The target is a SAM-dependent methyltransferase from Alphaproteobacteria.

Target sequence: MTDELPVVLHVGCGVADPAKLPAQFFTPGEWRELRYDIDPDVAPDIVGSITDMSGIASASVDAVWSSHNVEHLYPHEVPVALSEFRRVLKPGAFALITLPDLQQVAELVAQGQMEEPAYLSPAGPIAPIDMIFGWRLPMAQGNLYMAHRTGFVQNSLKKAMDEAGFVGTQVIRDGQFALWAKGYAPLH

Starting binder sequence: MSEDDFDFEEAIRQTMIDMIEVAMEAAEKAFKQLVEEGGDPEEIEEEFEKLMERAREQLEILRRR

Predicted starting complex, target first:
Amino acid sequence: MTDELPVVLHVGCGVADPAKLPAQFFTPGEWRELRYDIDPDVAPDIVGSITDMSGIASASVDAVWSSHNVEHLYPHEVPVALSEFRRVLKPGAFALITLPDLQQVAELVAQGQMEEPAYLSPAGPIAPIDMIFGWRLPMAQGNLYMAHRTGFVQNSLKKAMDEAGFVGTQVIRDGQFALWAKGYAPLH
Amino acid sequence: MSEDDFDFEEAIRQTMIDMIEVAMEAAEKAFKQLVEEGGDPEEIEEEFEKLMERAREQLEILRRR
């Protein structure tokens, strides 16, 4: 049964939690999650960096899910990672990416708002400083992978995905400090 | 373009609703636990209510068609 389900590659997956897959895109019970993370302590199915996904065959997965992961790369690493997302996707399959909307966050900073929470997440209140530089709490506890090393606005994320070879890419600002991007691997 | 572009926006809207509802539930449980453990909730209660009010306002916006 599960061997015939479409596969979603969850990159930067963290600890196992089926609820991390957005149900509107990945209906529970209808997808097999393949967990990918650089940190072996979260017990992923595959340990590796998103800048070198050579352990995953080209054209082998039905979707890529990346949540608040790509902004942890340096700017020069972003094209490499997005190219790897496209490479592992089957023709016509999609990548779904979400990450902070730096334009919306910067508007708060321009008003002098830096440490006051901007919104409530399932993990707790989130402030502009957390969205720009990385979530302070896990970093103070030693998890420096949480640091942000780049950022995106709507047009720059679309450009990055287009340059990596995605087609039909749509990037939406959700109005709650995040961008959502969906792009497709070409059919040929 | 495909019909997936329209579905994409609706899927995001519903996903945001789900995330906010989960966040509100988690915050409510955390607040109740702090009160039960005998913590001083005065300052925390005010901040909690501000965050909950903001979350409710956003849910109202997202639930409109």

All structures and effects on binding described here are a prediction model's assessment of the interface, not measurements.

## Mutant 1

Gln14→Arg/Ala23→Gly/Met24→His had a negative predicted effect relative to the starting design, which remained the template. Binder Ala23, on helix 1, had rested against the target's Leu120–Ser121–Pro122 loop. Glycine gave that up, and binder Val22 lost target Pro122. Arg14 kept the contact with target Gln24 and position 24 had no steady partner, so I suspect glycine, which removes a methyl group and favors helices less.

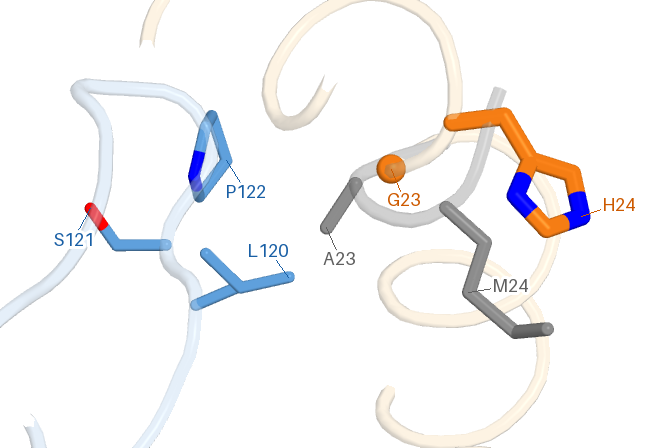
Ala23→Gly/Met24→His by target Leu120, Ser121 and Pro122, with old side chains gray, new ones orange and target residues blue. In every panel, a dashed line is a polar contact in that particular model; the description keeps to bonds found in a majority of the models.

## Mutant 2

The predicted effect of Glu9→Tyr/Ile12→Gln/Met16→Leu was neutral, and the template stood. Tyr9 still met target Ile172, Gln12 still lay on target Ile172 and Trp180, and Leu16 reached target Gln176 as well as Asp174. The extra packing brought no net benefit.

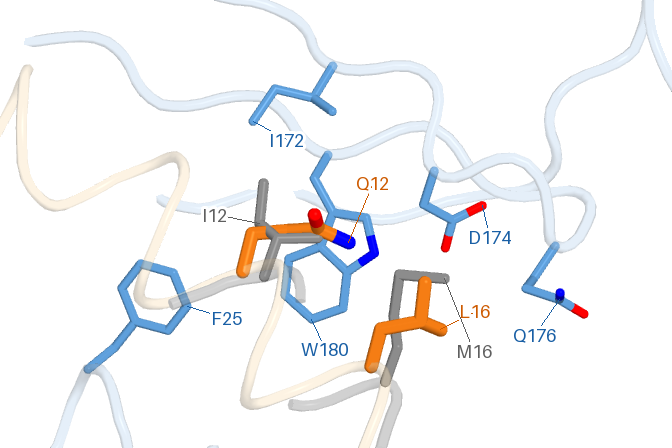
Ile12→Gln/Met16→Leu near target Ile172, Asp174, Gln176 and Trp180.

## Mutant 3

Met19→Ala/Ala23→Leu/Ala27→Val came out negative in the prediction. Leu23 and Val27 preserved the alanines' contacts with the target loop, but Ala19 lost a glancing contact with target Pro122, and binder Val22 also lost that proline. Added bulk may have held the helix off the loop.

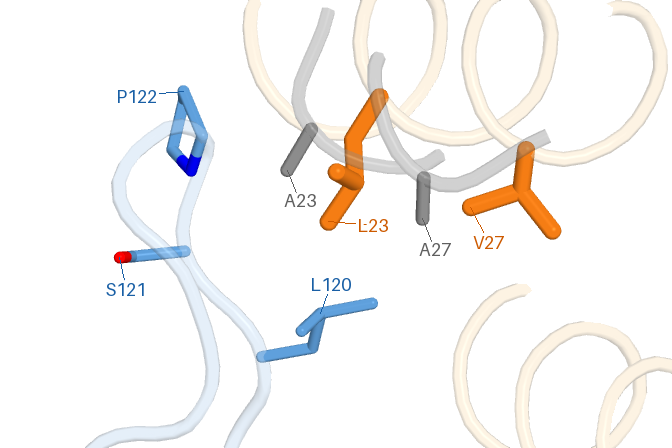
Ala23→Leu/Ala27→Val beside target Leu120, Ser121 and Pro122.

## Mutant 4

For Asp5→Asn/Phe8→Pro/Met52→Phe, the predicted effect was negative. Binder Phe8, early in helix 1, had nestled among target Phe25, Leu96, Gln170, Ile172, Trp180, Ala181 and Lys182. Proline only grazed the Phe25, Gln170 and Ile172 part of this largely hydrophobic pocket. Vacating it is the likeliest cause, since the other two positions had little contact to lose.

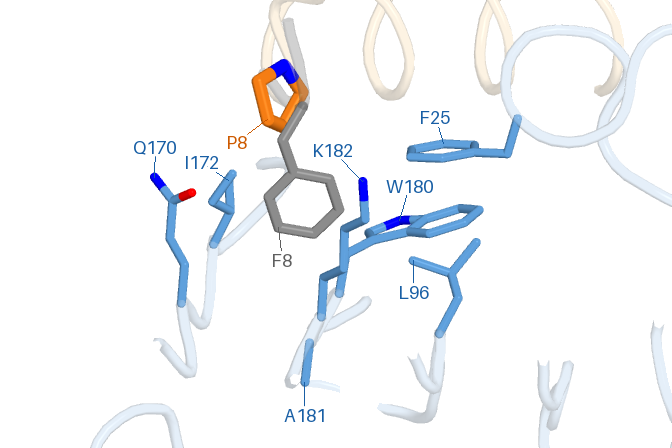
Phe8→Pro among target Phe25, Leu96, Ile172 and Trp180.

## Mutant 5

Asp4→Glu/Glu9→Ser/Asp18→Glu left predicted binding essentially unchanged and was not kept. The short Ser9 only brushed target Ile172, and neither new glutamate found a steady partner. Binder Arg54 traded its hydrogen bond to the backbone of target Ala118 for a salt bridge with target Glu116.

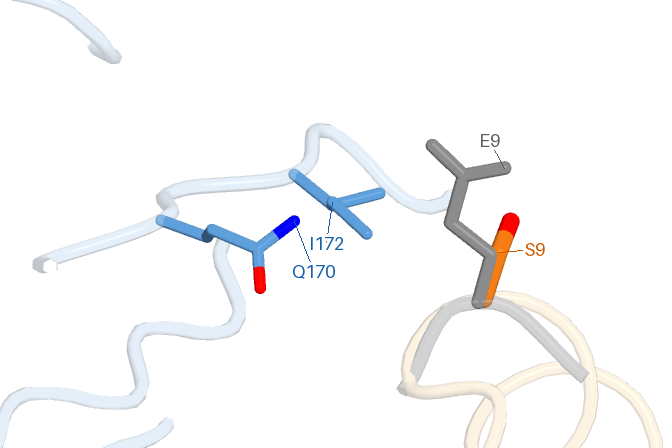
Glu9→Ser next to target Gln170 and Ile172.

## Mutant 6

With Ala27→Leu/Glu47→Gln/Gln58→Met, the computed effect was again neutral. On helix 2, Met58 replaced a hydrogen bond to target Gln176 with packing on the same residue, suggesting that this bond was dispensable. Leu27 touched target Leu120 as alanine had. The template stayed.

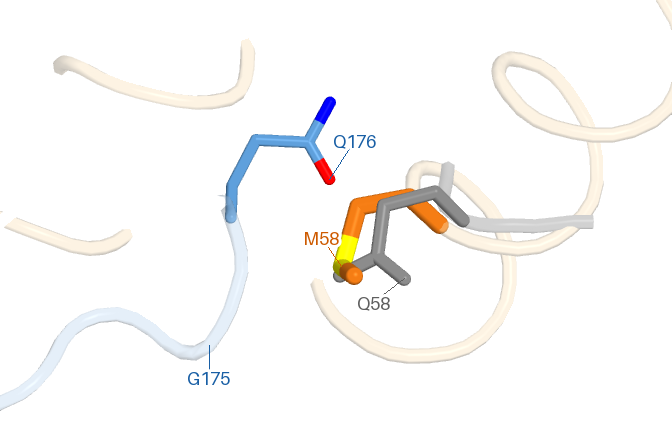
Gln58→Met beside target Gly175 and Gln176.

## Mutant 7

Phe8→Ile/Ala23→Val/Arg54→Leu was predicted to be neutral and was not adopted. Ile8 filled less of the pocket, retaining target Phe25, Ile172 and Lys182. Val23 kept its loop contacts, though binder Val22 and Ala27 lost theirs. Leu54 exchanged arginine's hydrogen bond for packing along target Pro117, Ala118 and Tyr119. Gains and losses may have cancelled.

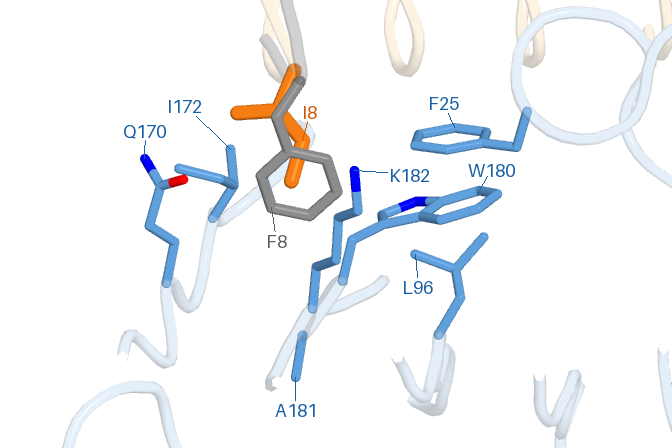
Phe8→Ile among target Phe25, Ile172, Trp180 and Lys182.

## Mutant 8

The predicted effect of Phe8→Ser/Gln14→Thr/Arg54→Trp was strongly negative. The binder could not be placed reliably, leaving no new contacts to interpret. A small polar serine seems a poor replacement for the ring in the pocket, although the other substitutions may have contributed.

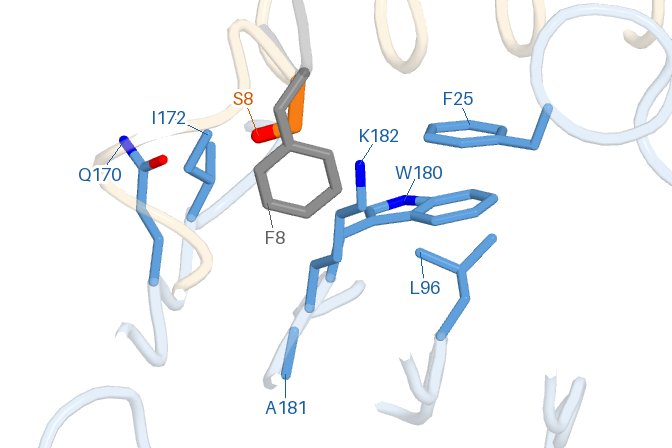
Phe8→Ser, with the mutant laid onto the template's pose, near target Phe25, Ile172 and Trp180.

## Mutant 9

Glu3→Tyr/Ala11→Lys/Arg54→Leu had a positive predicted effect and became the template. Leu54 again gave up the backbone hydrogen bond to lie along target Pro117, Ala118 and Tyr119, whose nonpolar surfaces suit leucine, this time with binder Phe8 intact. The longer Lys11 reached target Gln24 in addition to Phe25, while Tyr3 made no lasting contact. Binder Met16 also picked up target Trp180, and binder Leu62 target Gln176. Broader packing on both helices probably helped, but no single substitution can take the credit.

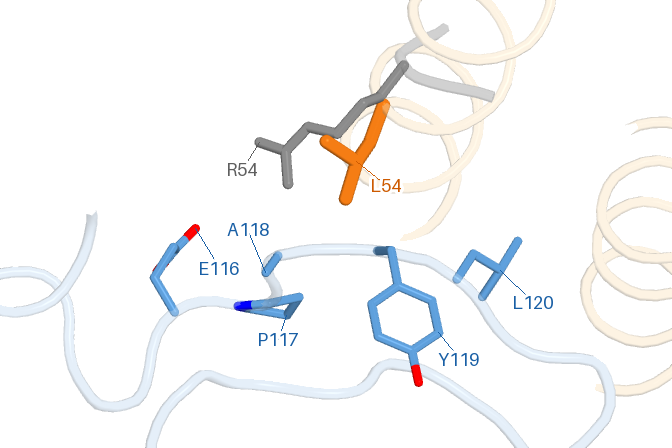
Arg54→Leu along the target segment from Glu116 to Leu120.

## Mutant 10

Phe8→Gln/Met16→Gln/Gln58→Tyr was computed to be strongly negative, with no trustworthy pose. Polar amides replaced two hydrophobic side chains that had both touched target Trp180, which plausibly undermined that patch. Tyr58 also replaced the glutamine that had hydrogen-bonded to target Gln176.

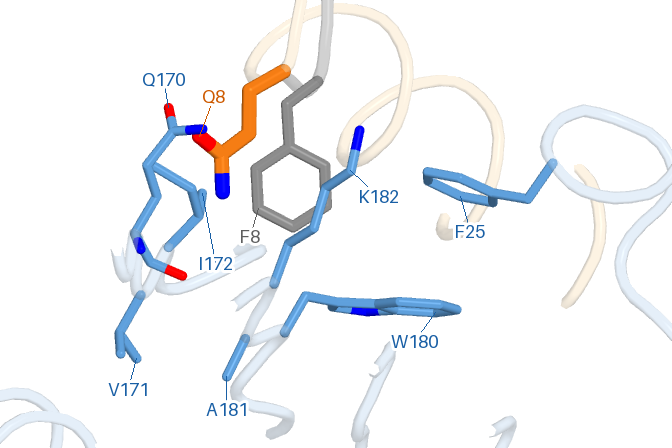
Phe8→Gln, with the mutant superimposed on the template's pose, near target Phe25, Ile172 and Trp180.

## Mutant 11

For Asp5→Gln/Glu9→Arg/Arg65→Gln, the predicted effect was positive, and all three were carried into the template. Gln5 lay against target Gln170 and Arg9 against target Ile172, just as their predecessors had, while position 65 stayed free. These contacts do not explain the gain. Removing two negative charges around binder Phe8, whose pocket includes target Lys182, might have helped, but that is conjecture.

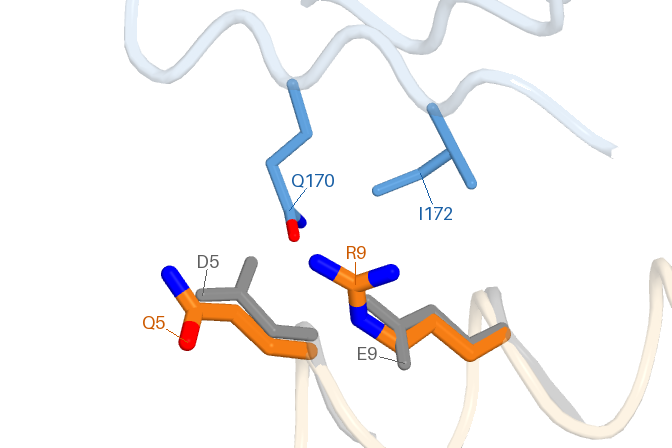
Asp5→Gln/Glu9→Arg beside target Gln170 and Ile172.

## Mutant 12

Val22→Leu/Ala27→Leu/Glu37→Asp made no appreciable difference to the prediction, so the template was retained. Leu22 loosened the contact with target Pro122 while Leu27 firmed up the one with target Leu120, and Asp37 stayed off the interface. A new salt bridge between binder Lys50 and target Glu116 brought no evident advantage.

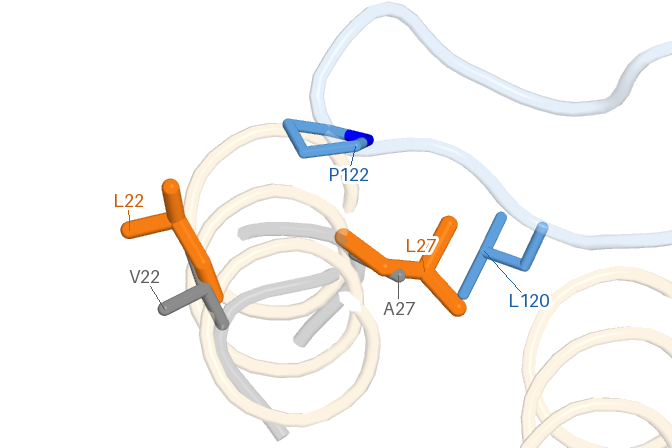
Val22→Leu/Ala27→Leu near target Leu120 and Pro122.

## Mutant 13

Asp4→Glu/Ala23→Met/Lys50→Arg gave a negative predicted effect. Positions 4 and 50 remained marginal to the interface. Met23 touched the same three loop residues as alanine, but binder Val22 lost target Pro122, again suggesting limited room for a long side chain.

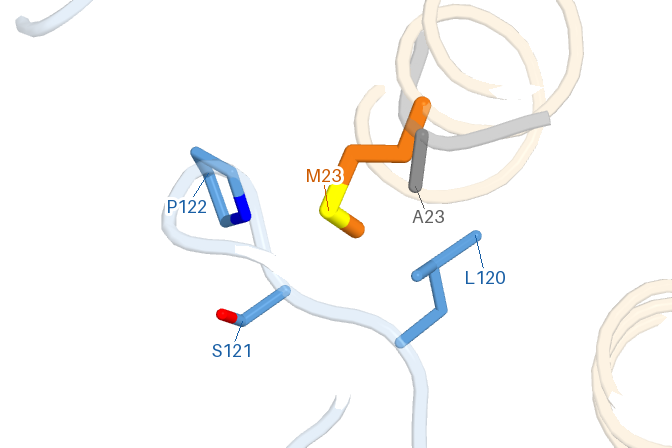
Ala23→Met against target Leu120, Ser121 and Pro122.

## Mutant 14

With Phe8→Tyr/Thr15→Asp/Ile61→Met, the predicted effect was strongly negative, and the binder adopted a different pose. Tyr8 left the pocket for target Gly168. Asp15, where threonine had rested on target Trp180, instead formed a salt bridge with target Lys182 and a hydrogen bond with target Tyr184. The cost of burying a hydroxyl or a carboxylate could have disfavored the original pose.

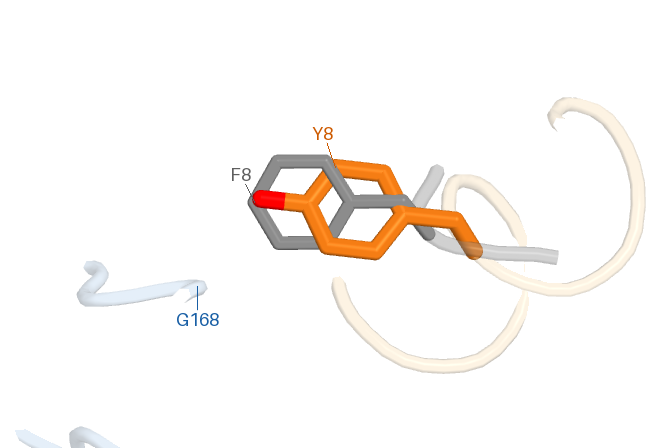
Phe8→Tyr near target Gly168, with the old binder laid onto the new pose.

## Mutant 15

Phe8→Met/Lys11→Leu/Ile12→Trp was also strongly negative in the prediction, and no dependable pose emerged. All three newcomers were hydrophobic, so shape probably mattered. Methionine lacks the flat ring, and tryptophan may have been too large for the place Ile12 had occupied on target Ile172 and Trp180.

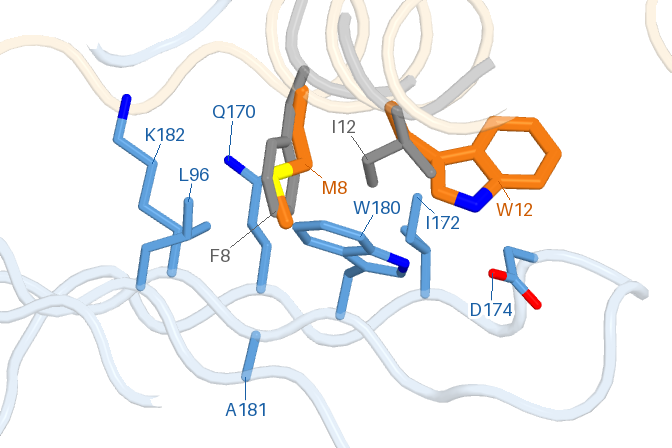
Phe8→Met/Ile12→Trp with target Leu96, Ile172, Asp174 and Trp180.

## Mutant 16

The computed effect of Met1→Gln/Gln5→Gly/Ile61→Ala was neutral, leaving the template in place. Gly5 lost the contact with target Gln170, which therefore seemed to contribute little. Gln1 and Ala61 only skimmed target Leu187 and Gln176, respectively.

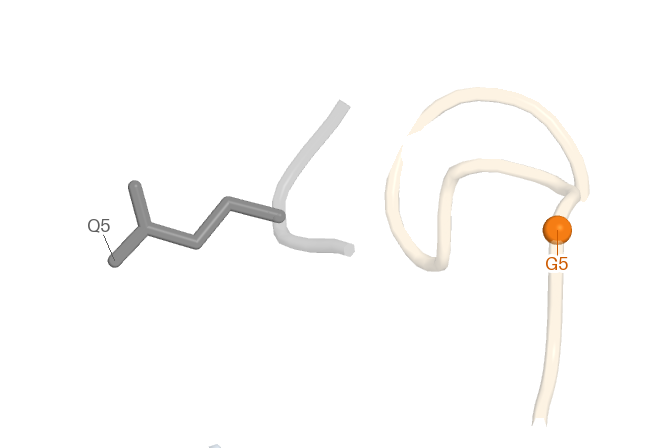
Gln5→Gly, with the old binder laid onto the new pose and no target residue close enough to draw.

## Mutant 17

Gln5→Glu/Ala23→Tyr/Leu51→Ile had a negative predicted effect. Tyr23 stayed on the target loop, but binder Val22 once more lost target Pro122. Glu5 only grazed target Gln170 and Ile172, and Ile51 switched from target Pro117 to Leu120 while keeping Pro125. Crowding at position 23 would fit the earlier mutants, though it was not isolated here.

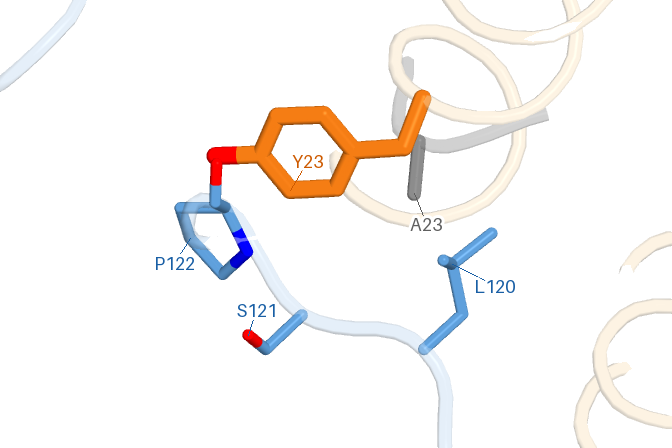
Ala23→Tyr against target Leu120, Ser121 and Pro122.

## The final design

Mutant 11 was the best overall, with a strongly positive predicted effect relative to the start. It carried Glu3→Tyr/Asp5→Gln/Glu9→Arg/Ala11→Lys/Arg54→Leu/Arg65→Gln, and its interface was modelled with confidence.

Final binder sequence: MSYDQFDFREKIRQTMIDMIEVAMEAAEKAFKQLVEEGGDPEEIEEEFEKLMELAREQLEILRRQ

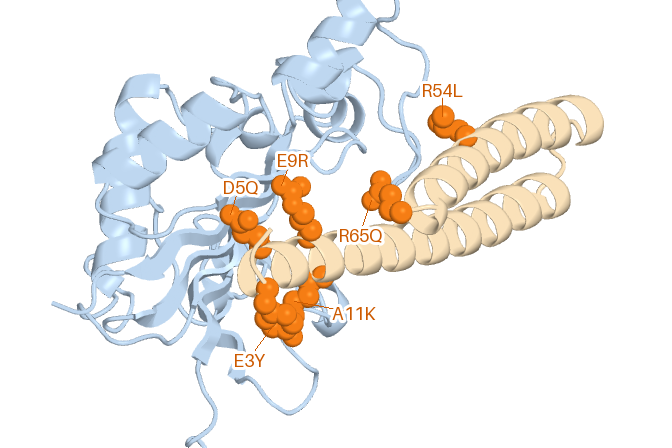
The final complex, with the target pale blue, the binder pale orange and side chains that differ from the start as orange spheres.

## What this target wants

The predictions favored a binder that packed against two target surfaces, although residue preferences are inferences because substitutions always came in threes. At the pocket formed by target Phe25 and the strands bearing Ile172 and Trp180, they favored binder Phe8, supported by Ile12, Thr15 and Met16. Isoleucine at position 8 was tolerated in one combination, whereas mutants with proline, serine, glutamine, tyrosine or methionine there all fared worse. Around the rim, the favored design had Gln5, Arg9 and Lys11, all long, polar and non-acidic.

At the target loop from Pro117 to Pro125, the predictions favored nonpolar packing by binder Leu51 and Leu54, with a small alanine at position 23. Valine there was tolerated, but glycine, leucine, methionine and tyrosine look best avoided. All five cost binder Val22 its contact with target Pro122, so that loss alone did not decide the outcome. The hydrogen bond from binder Gln58 to target Gln176 appeared replaceable, and new salt bridges never accompanied an improvement. Overall, the predictions favored well-fitted hydrophobic side chains over added bulk or polarity at the core of either patch.